Mutating a nanobody against an HPt domain-containing protein

The target is an HPt domain-containing protein from a Rhodospirillaceae bacterium: MAEKGQENGAYQLITPPNLLKAKVGKGGMGRIDPDLIKHAETVVDSLGNEFAETVSREILHVMELAMDLETDPAKAADIMKNIRRVAHDLRGQGATYGYDLISDVAECLFQYTDRLSSAAELNPEVLRAHADAMRAIIKNDVKGDGGVVGIDLVASLDALVLRMTG

The starting nanobody, numbered sequentially rather than by an antibody scheme, is: QVQLVESGGGLVQAGGSLRLSCTASGRTDDIRYMAWFRQAPGKEREFLATVRWKNGSAYYMDSVKGRFTISRDKGKNTVYLQMDSLKPEDTAVYYCTAGLYDNPSKQYWGQGTQVTVSS

Predicted starting complex, target first:
Amino acid sequence: MAEKGQENGAYQLITPPNLLKAKVGKGGMGRIDPDLIKHAETVVDSLGNEFAETVSREILHVMELAMDLETDPAKAADIMKNIRRVAHDLRGQGATYGYDLISDVAECLFQYTDRLSSAAELNPEVLRAHADAMRAIIKNDVKGDGGVVGIDLVASLDALVLRMTG
Amino acid sequence: QVQLVESGGGLVQAGGSLRLSCTASGRTDDIRYMAWFRQAPGKEREFLATVRWKNGSAYYMDSVKGRFTISRDKGKNTVYLQMDSLKPEDTAVYYCTAGLYDNPSKQYWGQGTQVTVSS
């Protein structure tokens, strides 16, 4: 999908700050404790490096599973089981470590597998799309400008799953 | 458990506009996305657009991009489809759908609203 009906990316930055799970300070919405923000950023950075490595490893795993599916469709049931485990784990870990966009991609992938009537319907292109999205999110979040790109990618994944299973 | 009720369908001349609404009730605190589909007689159901509930990010299929706009109002638990520059081929029953975080295999559907575009 090269074009969208409306550019939502650059300026429809809808509350990505919640992705760090930072809380509004005790004084309300407009007052965030600077020390709390700094602490949260430090903790996220440390855990994020380790989690980013986990996501990178799972990206390669999903890509390998997609290739295996193309090569040997008879493995579809085992592949689906592995995909569901990866999605389940990343969904939980992403939320825990403040990587909400990774959790969103994982949730989308989990819903995809959960909606299929059988493993025979598993589509390797859908798997690759999710792996590519995770790669883009990790690359951009590490650079500090990936939230908007990741948000658009997750919306496109939601659409892909709706098209394939709706 | 979410119930969806569409409204706003009707008869409109080609080139005209129409705004559809879909209001969710029940477990609306757990909505992940809402989306619009349509189905013309004798055709398969066609995905049109979706909006992520928490941030309003939207995606459109090429067939409606530039002409249709999806948006949501979280306060009213309502998703909208603004349809502009309507064509006779847009004639269909339009369905609203929603998915939740808590029960990912369950996709909730409205009963549909008829849109008829006359030449």

Every structure and outcome here is computed, and none comes from an assay.

The first mutant carries R32Y in CDR1. In the starting design, the initial reference, binder Arg32 forms a salt bridge with target Asp158, lies against Glu107 and hydrogen-bonds to the backbone of Asp104. Predicted affinity is higher, and the mutant becomes the reference. Tyr32 rests against target Glu107 and Gln111 and hydrogen-bonds to Asp158, while binder Pro104 gains contact with target Asp114. The ring probably offers a broader, more rigid packing surface, with a hydroxyl that still satisfies the carboxylate.

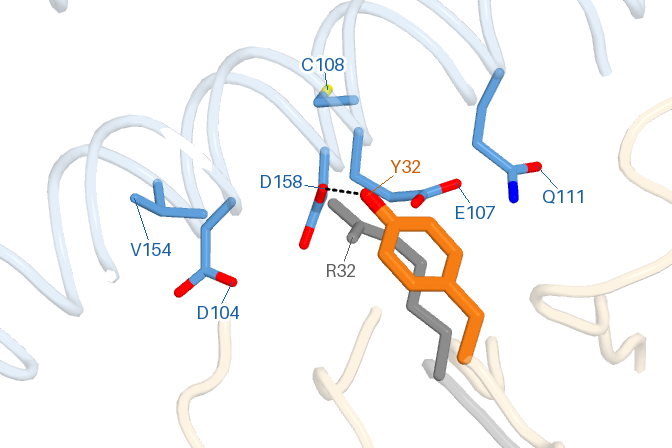
R32Y, with the old side chain in gray, the new one in orange, and target residues including Asp104, Glu107, Gln111 and Asp158 in blue. Throughout, dashed lines are the polar contacts of just the one model drawn; the text counts only contacts that most of the models share.

Y33P replaces the neighboring tyrosine, which hydrogen-bonds to target Arg115 and leans on Leu162. The mutant is far less likely to bind, by the model. It cannot be placed reliably on the target, so its contacts are unknown. Proline lacks both ring surface and hydroxyl of the kind tyrosine supplies, and may also distort CDR1.

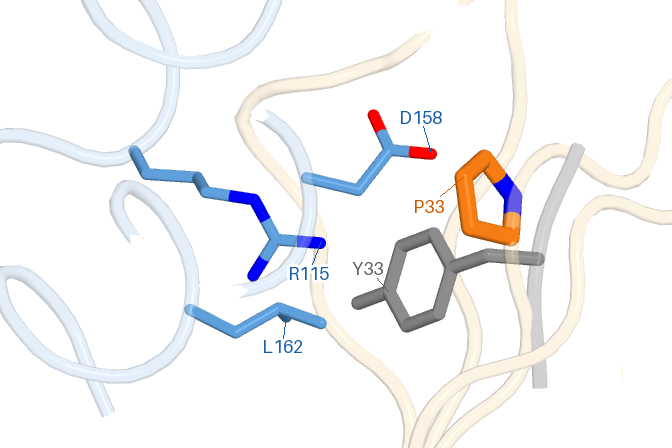
Y33P with target Arg115, Asp158 and Leu162.

In CDR3, S105G removes a side chain that only grazes target Asp114 and Arg115 in the reference. This mutation is expected to enhance affinity and is carried forward. Gly105 makes a backbone hydrogen bond to Asp114. Being small and flexible, glycine plausibly lets the main chain settle closer to the target helix.

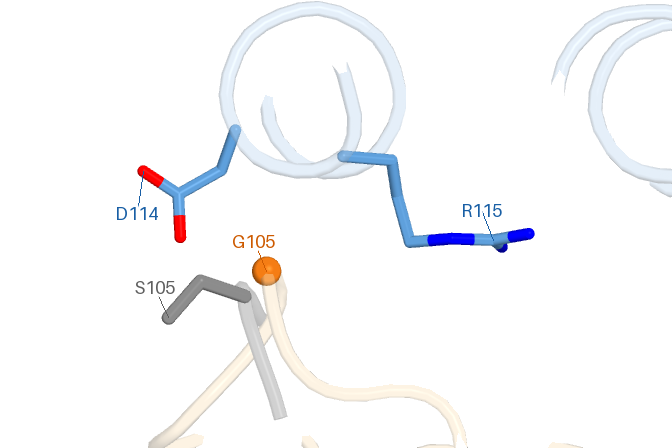
S105G with target Asp114 and Arg115.

G105D puts a carboxylate on the residue whose backbone bonds to target Asp114. The result is a poorer predicted binder, and glycine stays. Asp105 holds no lasting contact with the target. Added bulk and repulsion from Asp114 could both contribute.

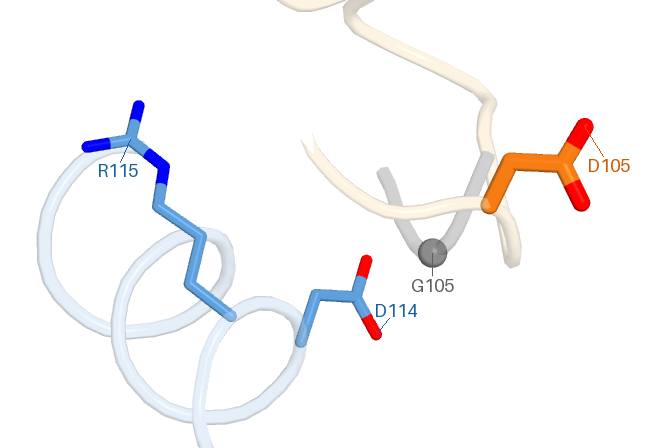
G105D with target Asp114 and Arg115.

G105L tests an uncharged, hydrophobic side chain at the same backbone contact with target Asp114. Predicted affinity is much lower, and the model finds no convincing arrangement of the complex. Since leucine fares worse than aspartate, lack of room seems a better general explanation than charge.

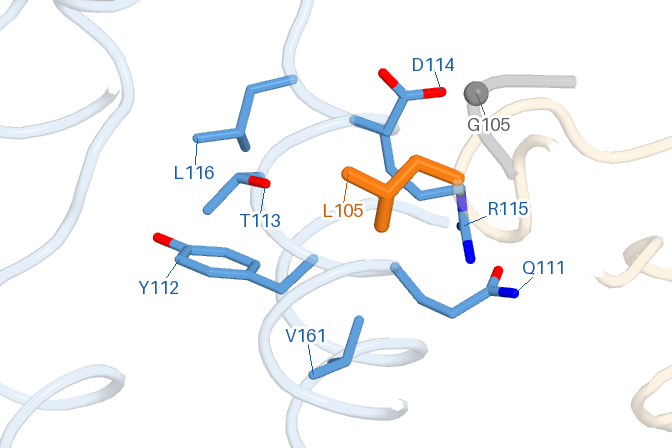
G105L laid onto the earlier design's pose, with target residues including Gln111, Asp114, Arg115 and Leu116.

In CDR2, Y59T shortens a side chain that covers target Ala155, Ser156 and Ala159. It is expected to reduce affinity greatly. The nanobody changes position, with Thr59 touching Ala159 and hydrogen-bonding to the backbone of Ala155. These small target residues present a shallow surface suited to a flat ring, and the new bond apparently cannot replace that coverage.

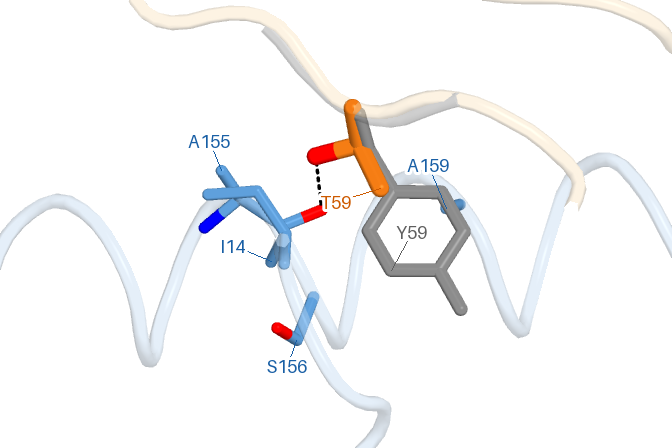
Y59T, with the old binder laid onto the new pose, near target Ile14, Ala155, Ser156 and Ala159.

S57A takes the hydroxyl from a CDR2 serine that sits against target Ile151. Predicted affinity is about the same, and the reference keeps serine. Ala57 still touches Ile151, which suggests that the hydroxyl contributes little.

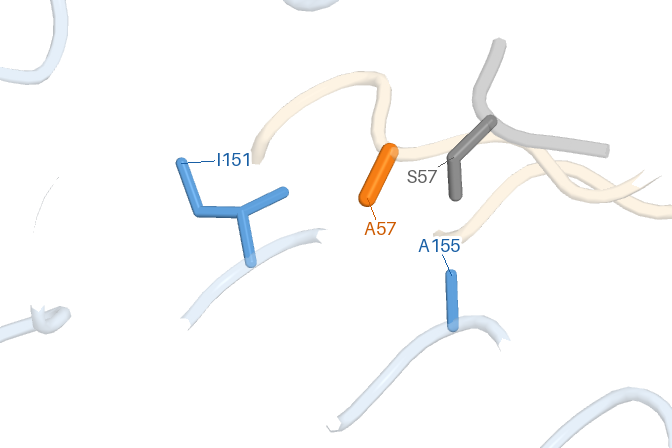
S57A with target Ile151 and Ala155.

L100I moves the branch point of a CDR3 leucine whose backbone hydrogen-bonds to target Gln111. By the model, the mutant is about as likely to bind as the reference, and it is not adopted. Ile100 only brushes Gln111. Neither that bond nor the exact side-chain shape appears decisive.

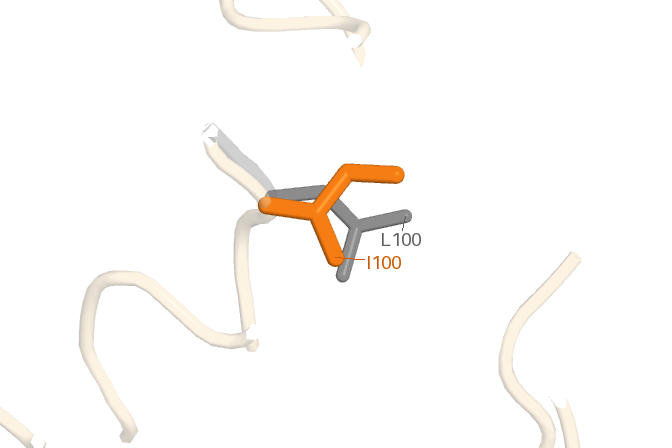
L100I, with no target residue near enough to be drawn.

S57G removes the whole side chain that meets target Ile151. This mutant is a better predicted binder and becomes the reference. Gly57 makes only glancing contact, but its neighbors engage: binder Asn55 meets Ile151, the Ala58 backbone hydrogen-bonds to target Asp152, and binder Arg52 bonds to the backbone of target Asp104. Binder Gly105 loses its bond to Asp114. Because alanine brings no gain, the benefit probably comes from the extra room or backbone freedom that glycine gives CDR2.

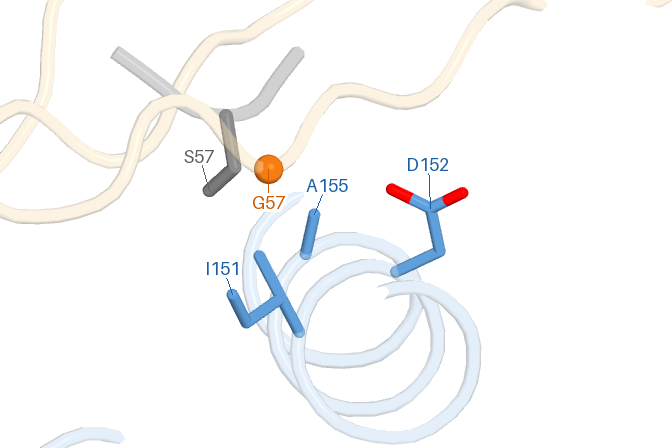
S57G with target Ile151, Asp152 and Ala155.

A35L enlarges an alanine at the end of CDR1 that lies just within reach of target Leu162. Predicted affinity falls sharply, and no dependable complex emerges. Although another hydrophobic contact might seem attractive, leucine may crowd the binder residues already surrounding Leu162 or disturb the nanobody itself.

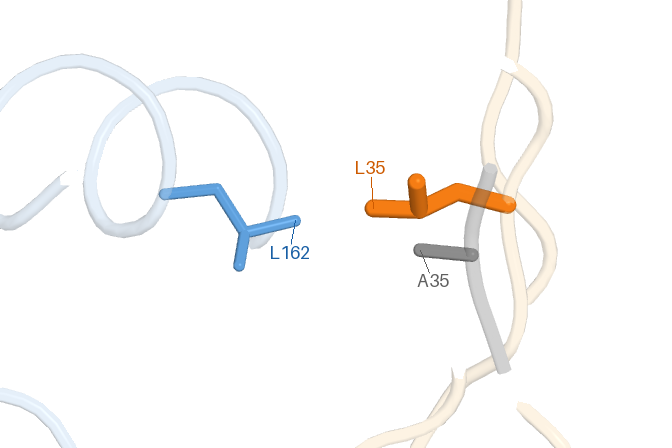
A35L with target Leu162.

Y101P replaces a CDR3 tyrosine that rests on target Glu107. The model makes this mutant much less likely to bind. Pro101 merely skims Gln111 and Asp114. Binder Tyr32 loses its bond to target Asp158, and binder Arg52 loses both its salt bridge and its hydrogen bond to target Asp104, despite new contacts with Val154 for Arg52 and Asp114 for Gly105. Such scattered changes suggest that losing the ring or constraining the loop alters how the nanobody sits.

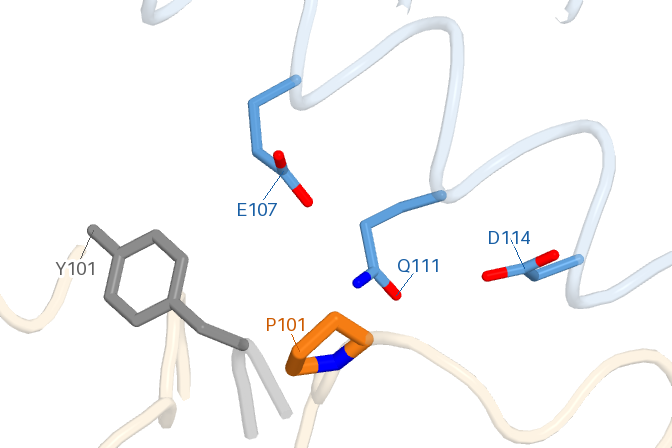
Y101P with target Glu107, Gln111 and Asp114.

Q107L exchanges the CDR3 amide that hydrogen-bonds to target Arg115 for a hydrophobic group of similar size. Predicted affinity is lower. Leu107 lies against Arg115 and Leu162. Binder Tyr32 gains a bond to the backbone of target Cys108 and binder Tyr33 reaches Asp158, but binder Arg52 gives up its bond to the target Asp104 backbone. Arg115 seems better served by a hydrogen-bond acceptor than by added nonpolar contact.

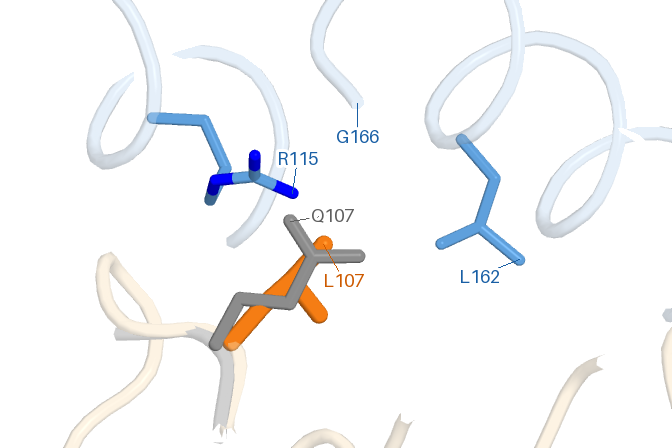
Q107L with target Arg115, Leu162 and Gly166.

Y32P removes the ring that contacts target Glu107 and Gln111 and bonds to Asp158. The mutant is a far poorer predicted binder. Pro32 scarcely reaches Gln111. Binder Arg52 and Gly105 lose hydrogen bonds to target Asp104 and Gln111, respectively, and binder Thr50 leaves Leu162; binder Arg45 and Arg52 pick up other contacts. Arginine and tyrosine can both reach Asp158 and donate a hydrogen bond, so proline probably suffers from doing neither, and perhaps from stiffening the loop.

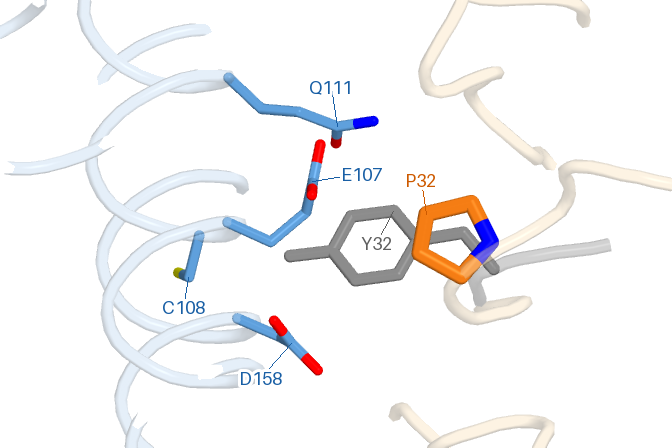
Y32P with target Glu107, Cys108, Gln111 and Asp158.

G105Y adds a ring to the glycine, whose backbone now hydrogen-bonds to target Gln111. A large reduction in affinity is expected. Tyr105 nevertheless touches Asp114, Arg115 and Leu116 and bonds to the Leu116 backbone, while binder Phe37 loses contact with target Gly166. The new contacts do not explain the outcome, but the series at this position suggests that a close backbone approach matters more than side-chain contact.

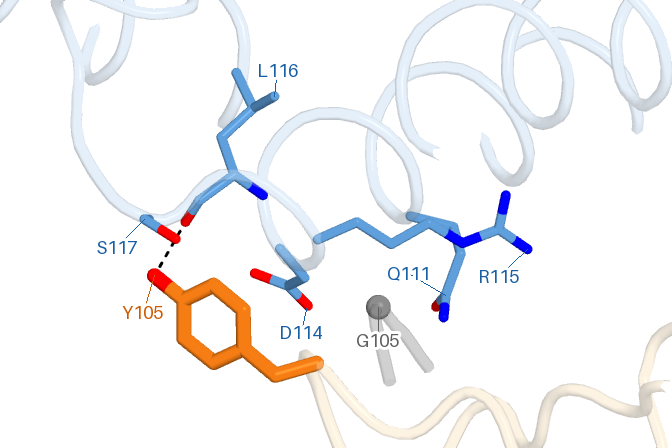
G105Y with target residues including Gln111, Asp114, Arg115 and Leu116.

Y59D puts a short, charged side chain in place of the ring over target Ala155, Ser156 and Ala159. Predicted affinity is far lower. The nanobody is repositioned and Asp59 finds no consistent partner, while binder Pro104 and Gln107 lose their respective contacts with target Gln111 and Arg115. Together with the threonine mutant, this suggests that the ring helps fix the orientation of the whole binder.

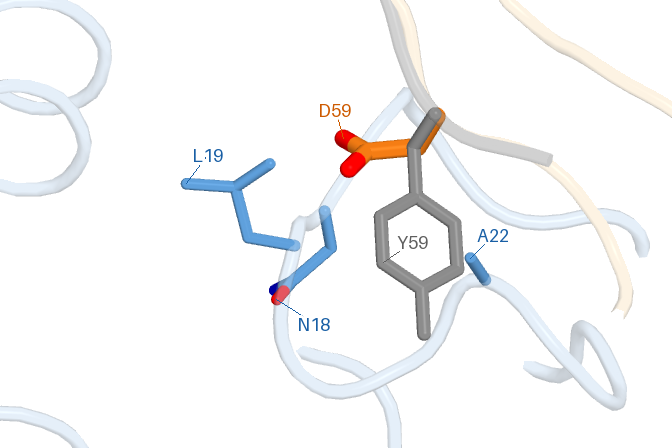
Y59D, with the old binder laid onto the new pose, near target Asn18, Leu19 and Ala22.

The best design is R32Y/S57G/S105G, a far better predicted binder than the start, with a confidently modelled interface: QVQLVESGGGLVQAGGSLRLSCTASGRTDDIYYMAWFRQAPGKEREFLATVRWKNGGAYYMDSVKGRFTISRDKGKNTVYLQMDSLKPEDTAVYYCTAGLYDNPGKQYWGQGTQVTVSS

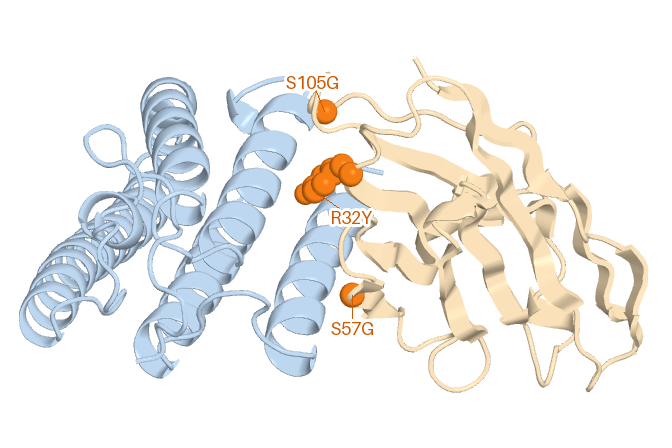
The final complex, with the target in pale blue, the binder in pale orange and the mutated side chains as orange spheres.

The predictions favor a binder that spans two helical stretches of the target, Asp104 to Arg115 and Ile151 to Arg163, with aromatic rings at key points. Binder Tyr32 covers target Glu107 and Gln111 while bonding to Asp158, and binder Tyr59 covers Ala155, Ser156 and Ala159. Binder Tyr33 beside target Leu162 and Tyr101 beside Glu107 also seem worth keeping, though only proline was tried at each. Target Arg115 favors a polar partner such as binder Gln107. Binder Arg52 forms salt bridges with target Asp104 and Asp158, and binder Phe47 and Thr50 lie against Ala159 and Leu162, but these positions were not tested.

Where the loops approach the helices, the predictions favor glycine, at binder positions 57 and 105, while position 100 accepts leucine or isoleucine. They disfavor bulk at 35 and 105, aspartate at 105, short polar residues at 59, leucine at 107, and proline in place of the tyrosines at 32, 33 and 101.